Minibinder mutants against a glycoside hydrolase family 26 protein

The target was a glycoside hydrolase family 26 protein from Eubacteriales, possibly a single domain of it.

Target sequence: MTLSFHWFSPIDGHDKSFYAENTDFDASRILIDGTAERAAFYHDMDIVAEELEKFREAEIPVLWRPFHESDGDWFWWGAKGPETAKELYKLMFEYYTQVHHLNHLLWVWNCRLKEGYPGDAYVDVISVDIYLEKYAKTDYHEDYMKLIASTTKNKVAALAEVGYLPDVEMLEQSHTPWAYYMTWSKEFCIGEQYNSTTQLQKMYASDYALTIDCRRKNV

Starting binder, the first reference: SRLRKLLRSFSPNAKITIEEDEENNLVIITVEIPGGILIITFYKDRDGDIDADDAVIELILRR

Co-folded model of the target and the binder:
């Protein structure tokens, strides 16, 4: 199973969002001992670890993709640069492996910038998210070559999110070995099928985090 | 099954909803967790069975 994580900024007293434009949360303060930001970061990681533990007990391996799109400045975890995001990733990796013993996680690094690469010891899968402005028939081969340049090891590579799926015939011809590729529907439906007012008010105020059409048809 | 074991591991008071999107051939499980929500989406195969290998999970933590 693959898992995407949308982490609202950890500390109270800031506008809570995972989008950097909607919060003043400074991710670089997590890296400073004794800050409230660091304490809140670890507190939230404990909450998440309890949920991930349930997957381990059920014997379900998880493709865990924390701090996704860390090359961008649109999420608070990437807004201080890819090197800050790399250090956050390493903090989580050490905490989840050494303290919580979450040995069922496959660690998916998701970044276009090699400067964000935490090192081969921290990464099981290398990945990117690519949203083309318009449809193009493609195998994403050039993106694959850029991604594998982040490591000297033979890492498994994935298209973790794409707006347009790669063309299968082109993949076969180019021998571009994406291990997996995924699309999320652009239409995220907060229709009646998902629409409990309580759930939507708690979770939905931020944006379209999932683009799959969630509207259930009546039968 | 492993999915059944997973769902039983949540609090008895956790709100779990299961919905089908027949147009897109999906089964969508929503779980309220402390401070957040889990959304587990399964793609159905040609026989209408859940393909666990194609499952995707969204975890949202707002706290």
């Amino acid at each position: 199973m693959t898992l995407s994580f949308h982490w609202f900024s950890p500390i109270d007293g800031h506008d809570k969002s995972f989008y950097a434009e909607n919060t003043d949360f400074d991710a670089s303060r997590i890296l400073i001992d004794g800050t409230a930001e660091r304490a809140a970061f670890y507190h939230d990681m404990d909450i998440v670890a309890e949920e991930l533990e349930k997957f381990r007990e059920a014997e379900i391996p998880v493709l865990w993709r924390p701090f996704h799109e860390s090359d961008g400045d649109w999420f608070w975890w990437g807004a201080k640069g890819p090197e800050t995001a790399k250090e956050l990733y390493k903090l989580m990796f050490e905490y989840y492996t050494q303290v919580h013993h979450l040995n069922h996680l496959l660690w998916v690094w998701n970044c276009r910038l090699k400067e964000g690469y935490p090192g081969d010891a921290y990464v099981d899968v290398i990945s990117v998210d690519i949203y083309l402005e318009k449809y193009a028939k493609t195998d994403y081969h050039e993106d694959y070559m850029k991604l594998i340049a982040s490591t000297t090891k033979n890492k498994v590579a994935a298209l973790a999110e794409v707006g347009y799926l790669p063309d299968v015939e082109m993949l076969e011809q180019s021998h571009t070995p994406w291990a997996y590729y995924m699309t999320w529907s652009k239409e995220f439906c907060i229709g009646e099928q998902y629409n409990s007012t309580t759930q939507l008010q708690k979770m939905y105020a931020s944006d379209y985090a999932l683009t799959i059409d969630c509207r259930r048809k009546n039968v | 099954s492993r999915l059944r074991k997973l769902l039983r591991s949540f609090s008895p008071n956790a709100k779990i909803t299961i919905e089908e999107d027949e147009e897109n051939n999906l089964v969508i499980i929503t779980v309220e967790i402390p401070g957040g929500i889990l959304i587990i989406t399964f793609y159905k195969d040609r026989d209408g069975d859940i393909d666990a290998d194609d499952a995707v999970i969204e975890l949202i933590l707002r706290r």

Every structure and every effect on binding described here was predicted by computation, and none was measured.

1. Binder swap E19→D, in the first strand, left predicted affinity about the same. E19 had rested against target R216, while the shorter aspartate found no lasting partner, which suggested that this contact mattered little. The starting design remained the reference.

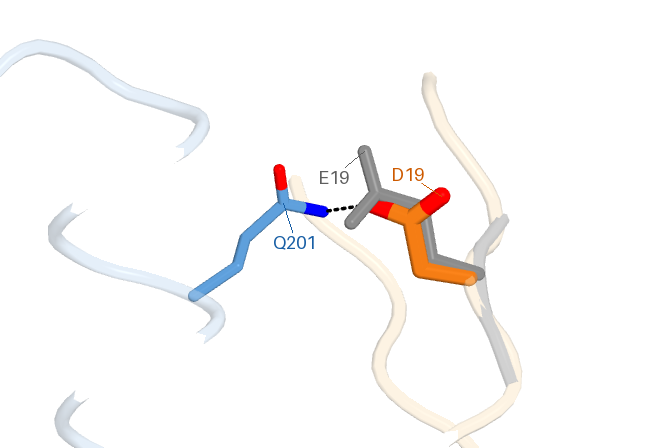
E19→D near target Q201, with the old binder overlaid on the new pose; in close-ups the old side chain is gray, the new one orange and target residues blue. These views use one predicted model apiece and draw its polar contacts as dashes; the text counts only contacts that most of the models share.

2. With R2→K, at the start of the binder's helix, computed binding was essentially unchanged. Like arginine, lysine hydrogen-bonded to the backbone of target E59 and lay against target E59 and I60. Either long, basic side chain apparently served. The swap was not kept.

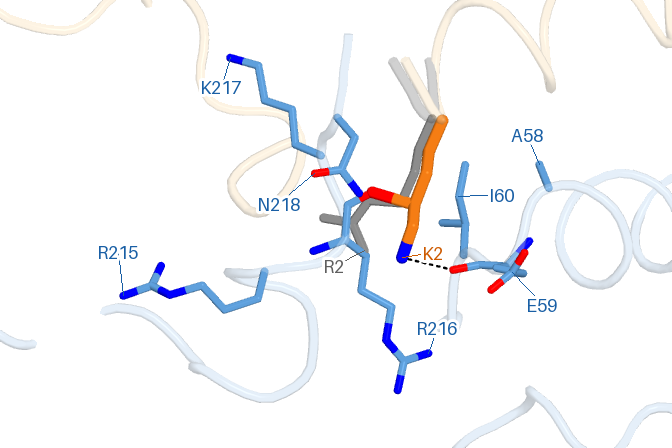
R2→K with target A58, E59 and I60, the old binder overlaid on the new pose.

3. S9→T, further along the binder's helix, was disfavored by the calculation. Threonine touched target K54 as serine had, but the binder moved: its R2 lost side-chain contact with target E59, and its K5 traded a hydrogen bond to the target E57 backbone for a salt bridge with E59. Branching next to the backbone suits helices poorly and may have unsettled this one. The reference stood.

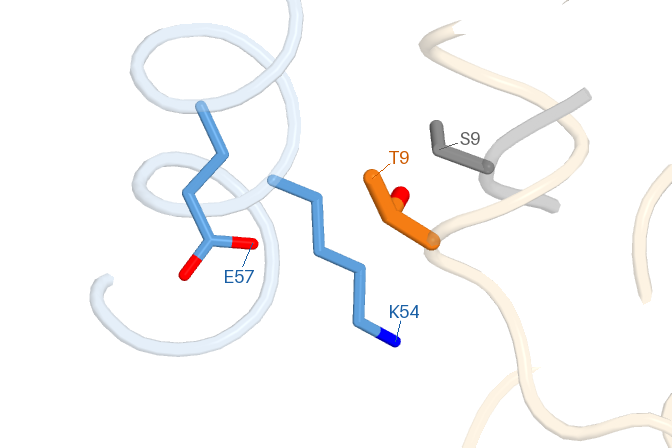
S9→T beside target K54 and E57.

4. Computed binding went down sharply for L6→M/I39→L, in the binder's helix and third strand. M6 kept the leucine's contacts with target K54, F55 and I60 and added A58. L39 reached target Q201, where isoleucine had no regular partner, and the repositioned binder also touched target A205 and Y208. These added contacts did not explain the loss, and neither swap could be blamed alone. Both were dropped.

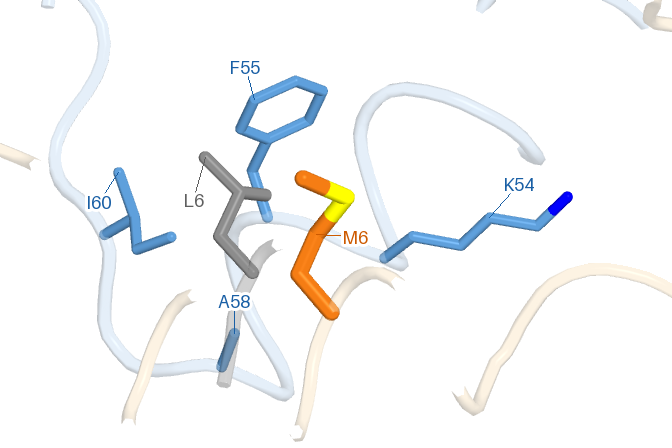
L6→M among target K54, F55, A58 and I60.

5. The single helix swap L6→Y gave a lower predicted affinity. Tyrosine still met target K54 and F55 but no longer I60, and binder R2 lost its hold on target E59, including the backbone hydrogen bond. The broad, rigid ring probably fitted this nonpolar patch less well than leucine, which was retained.

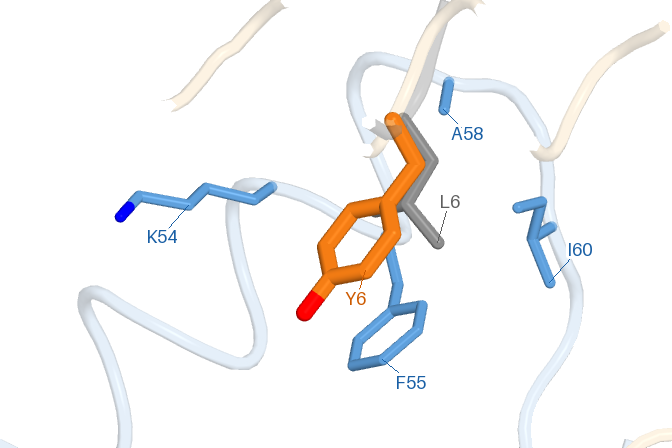
L6→Y with target K54, F55, A58 and I60.

6. D21→R/I33→R, in the binder's first and second strands, was strongly disfavored by the calculation. D21 had only grazed target R216, and I33 had leaned on target E51. The mutant could not be placed reliably, so its contacts were unreadable. Repulsion from target R216 or loss of the nonpolar side chain at binder position 33 could have contributed. The reference was unchanged.

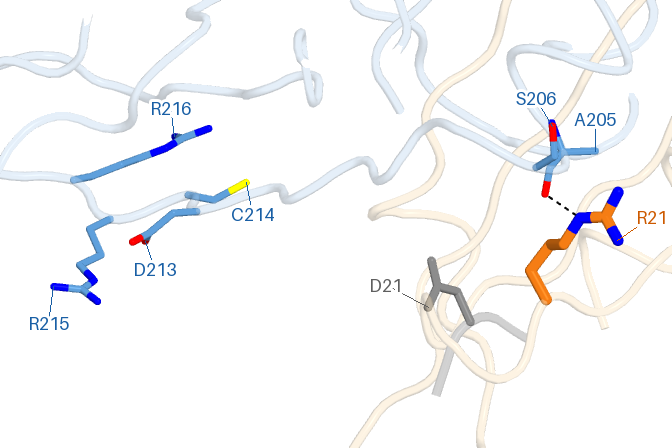
D21→R near target D213, R215 and R216.

7. For A52→I, in the loop before the binder's fourth strand, computed binding went up. Alanine had made no persistent contact, whereas isoleucine reached target M1 and I60. The larger hydrophobic side chain likely filled space between these nonpolar residues at the target's N-terminal end. This mutant became the reference.

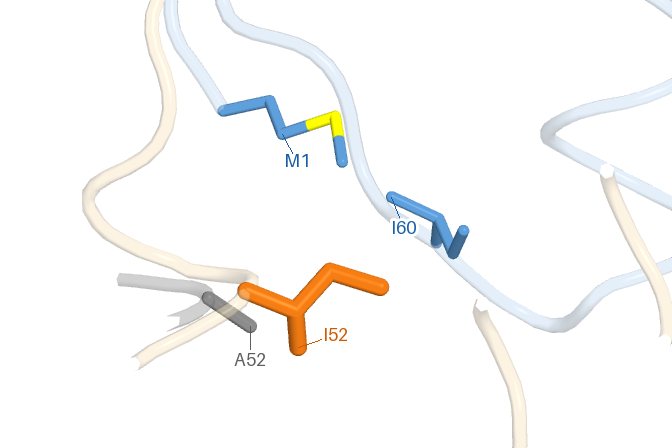
A52→I with target M1 and I60.

8. Predicted affinity was far lower for S9→Q/E19→P/L61→I, spread over the binder's helix, first strand and fourth strand. In the reference, S9 touched target K54, E19 brushed target I212 and R216, and L61 lay against target F5 and D44 while pairing with the backbone of target H6 and F8. No dependable placement emerged for the mutant. Proline lacks a backbone NH and may have disrupted its strand, but the swaps were not separated. None was kept.

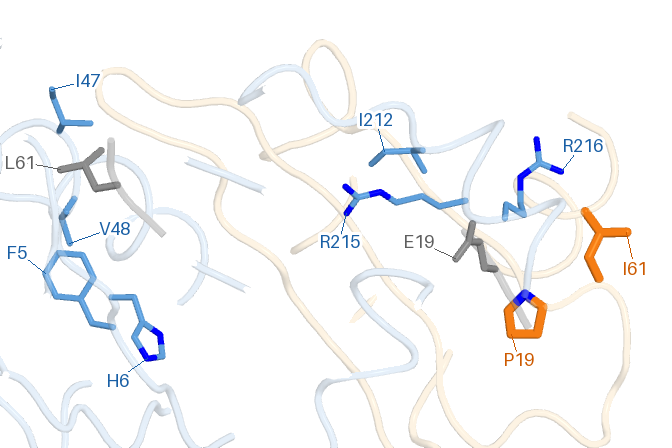
L61→I near target F5, I47 and V48, and E19→P near target I212 and R216, with the mutant overlaid on the earlier pose.

9. V56→Q, in the binder's fourth strand, made no appreciable difference to computed binding. Valine had contacted target T2 and W184. Glutamine kept T2, exchanged W184 for M182 and hydrogen-bonded to the target T183 backbone. The polar gain may have offset the lost contact with the aromatic ring. Valine stayed in the reference.

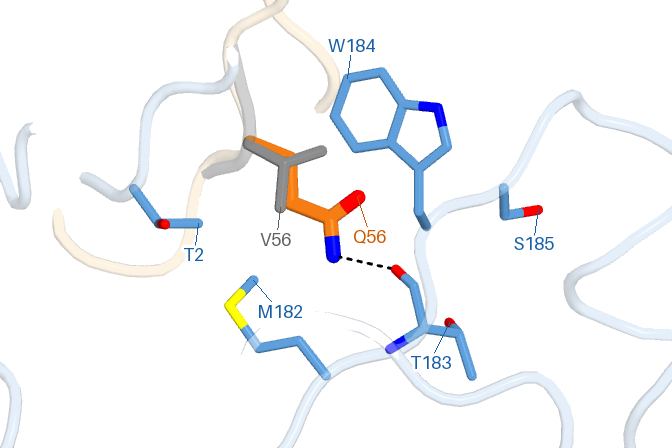
V56→Q with target T2, M182, T183 and W184, the old binder overlaid on the new pose.

10. The calculation heavily disfavored G35→L/R62→E, both in binder loops. L35 reached target I47, where glycine had no stable contact, and E62 lay against target F8 as arginine had. Binder F42 came away from target M1. Glycine permits turn geometries that strain other residues, so replacing it may have been costly, but the charge reversal was also a candidate. The pair was discarded.

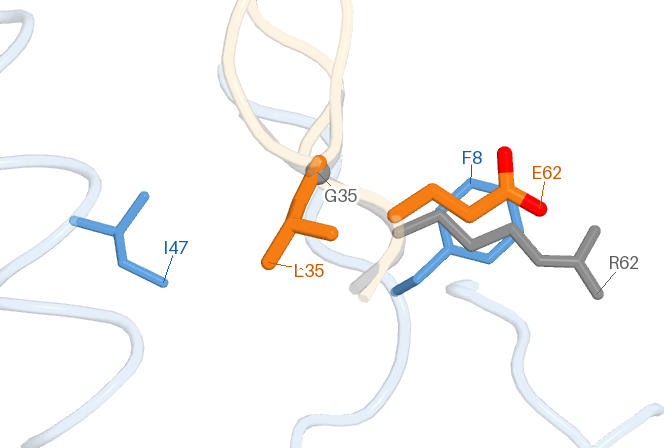
R62→E and G35→L with target F8 and I47, the old binder overlaid on the new pose.

11. In the binder's helix, S9→L raised predicted affinity. Leucine kept the contact with target K54 and extended to E57. Binder L6 also gained target A58 and binder R62 formed a backbone hydrogen bond to target K16, although binder F42 left target M1. Unlike threonine, leucine favors helices, and it was probably long enough to cover the aliphatic stems of the target's charged side chains. It was carried into the new reference.

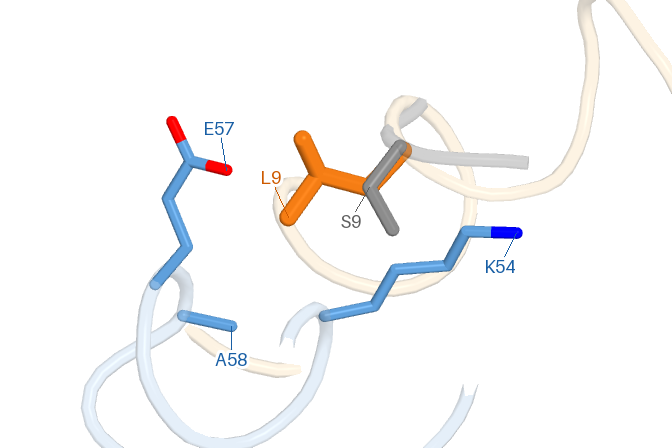
S9→L with target K54, E57 and A58.

12. Computed binding went down steeply with L26→F/I33→R, both in the binder's second strand. Position 26 stayed marginal, moving from target T211 and I212 to I190. R33 kept the isoleucine's contact with target E51 and formed salt bridges with E50 and E51, but sat close to the positive target K54. Binder L59 lost target V48, and binder R63 lost its salt bridge with target D12. Both mutants containing R33 had fared badly, which cast suspicion on it without isolating it. The reference was retained.

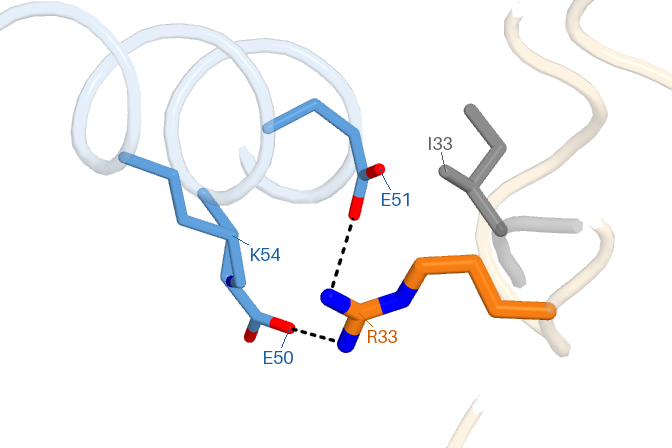
I33→R facing target E50, E51 and K54.

13. E19→N/E32→H/L59→I, in the binder's first, second and fourth strands, had a lower predicted affinity. Positions 19 and 32 had no sustained target contact before or after. I59 preserved the backbone pairing with target S4 and H6 and the contact with F5, but touched L3 in place of V48 and W64. Leucine's shape may have reached better into this hydrophobic site, though the other swaps could have acted through the binder's fold. All were dropped.

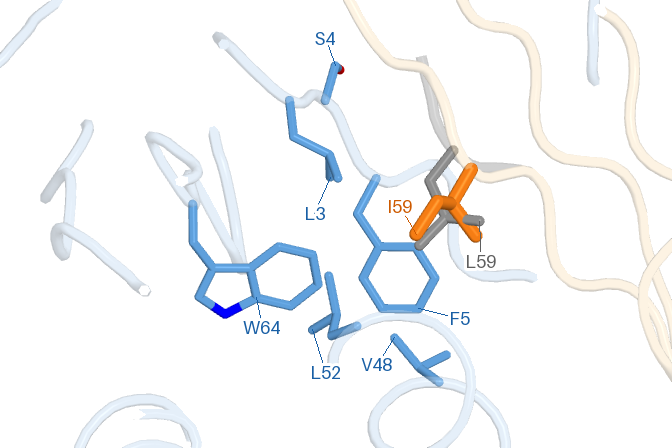
L59→I among target L3, F5, V48 and W64.

14. D53→L/L61→F, at either end of the binder's fourth strand, was favored by the calculation. L53 kept the backbone hydrogen bond with target M1 and added contact with target P61. F61 retained the leucine's backbone pairing and its contacts with target F5 and D44, and also reached I47 and V48. Binder I52 and A55 lost side-chain contact with target M1, and binder R2 with target E59. Both swaps plausibly buried more nonpolar surface, but their shares were unknown. The double mutant became the reference.

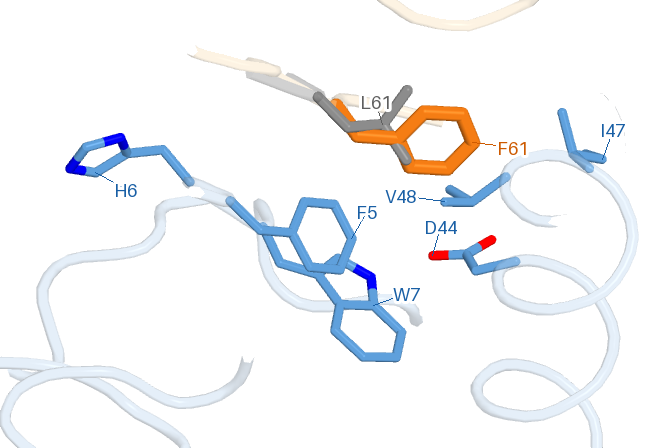
L61→F with target F5, D44, I47 and V48.

15. R62→E alone, near the binder's C-terminus, sent computed binding down. Arginine had rested on target F8 and K16. Glutamate kept F8 but met K16 through a backbone hydrogen bond instead, with no salt bridge, and binder L59 lost target V48. In this background the shorter side chain may have supported the end of the strand less well. The reference kept arginine.

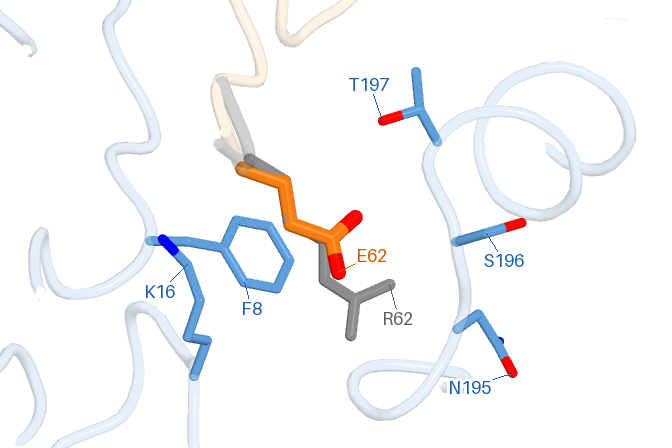
R62→E with target F8 and K16, the old binder overlaid on the new pose.

16. With D54→R, in the loop before the binder's fourth strand, predicted affinity was much lower. Neither aspartate nor arginine held a target contact, yet the binder adopted a different placement. Local contacts offered no explanation, and the swap was not adopted.

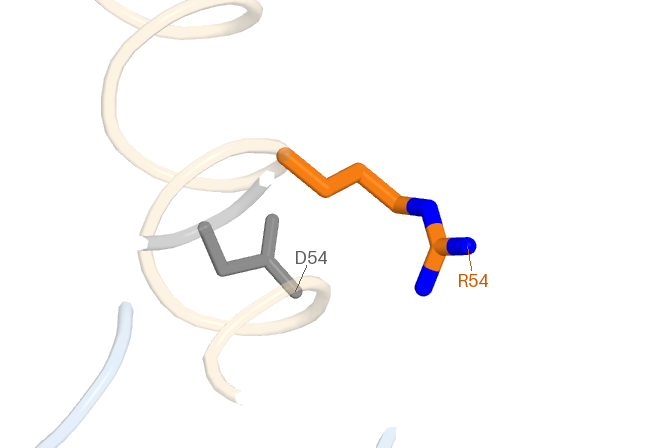
D54→R with the old binder overlaid on the new pose and no target residue close enough to draw.

17. Computed binding went up for D54→R/I57→G/R62→E, in the binder's fourth strand and its flanking loops. R54, unlike the aspartate, skimmed target F188, and E62 behaved as in mutant 15. G57 gave up the isoleucine's contacts with target M1, L3 and F55, but kept the backbone pairing with T2 and S4 and added a hydrogen bond to S4. Binder I40 and I52 now touched target M1, while binder R63 lost a backbone hydrogen bond to target K16 and lay near its like charge.

Since the two charge reversals had each been disfavored on this same reference, their effects evidently depended on context. Glycine may have let the strand settle closer to the target, but it was never tested alone. All three swaps entered the reference.

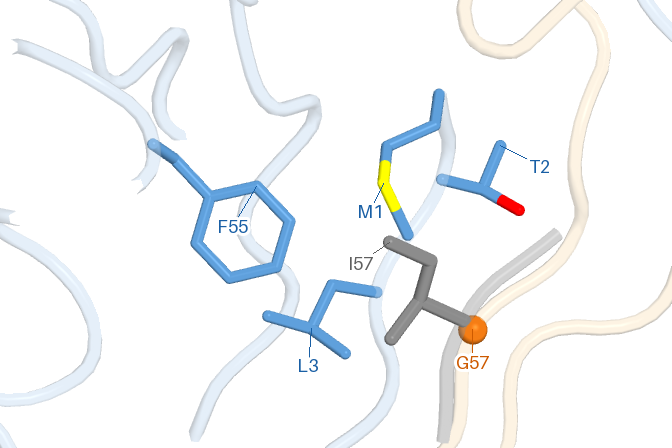
I57→G with target M1, T2, L3 and F55.

18. The binder loop swap I52→D made predicted affinity far lower. Isoleucine had sat against target M1 and I60; aspartate held no target contact, and the binder docked differently. Together with the gain over alanine, this suggested that the site needed a sizeable hydrophobic side chain. Isoleucine was kept.

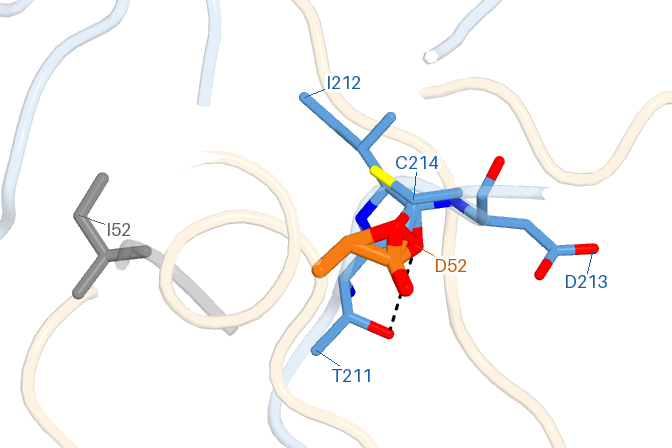
I52→D with target T211, I212, D213 and C214, the old binder overlaid on the new pose.

The best design was mutant 17, carrying S9→L/A52→I/D53→L/D54→R/I57→G/L61→F/R62→E. Its predicted binding was far better than that of the start, and its interface was modelled with confidence.

Final sequence: SRLRKLLRLFSPNAKITIEEDEENNLVIITVEIPGGILIITFYKDRDGDIDILRAVGELIFER

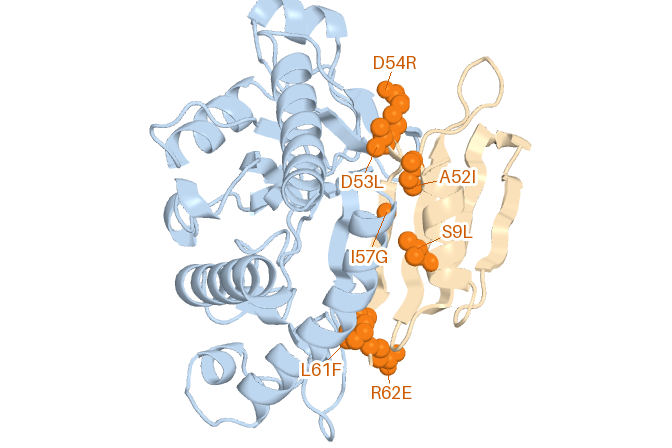
The final complex, with the target pale blue, the binder pale orange and side chains that differ from the start as orange spheres.

The predictions favored a binder that paired with the target's N-terminal strand, using the backbone of binder residues 53, 55, 57, 59 and 61 against target M1, T2, S4, H6 and F8. Around that pairing they favored hydrophobic side chains, most clearly isoleucine at binder position 52 against target M1 and I60. Leucine at 53 by target P61, leucine at 59 against target F5, V48 and W64, and phenylalanine at 61 against target F5, I47 and V48 were supported only by combined swaps. G57, R54 and E62 were favored only as a set.

On the binder's helix, the calculation preferred leucine at 6 and 9, covering target K54, F55, E57, A58 and I60. Binder position 2 accepted arginine or lysine, 19 either acid, and 56 valine or glutamine. Binder R63, never varied, formed modelled salt bridges with target D12 and D44.

The predictions argued against aspartate at binder position 52, tyrosine at 6, threonine at 9, and either charge reversal at 54 or 62 on its own. Less directly, they argued against arginine at 33, even where it formed salt bridges with the target.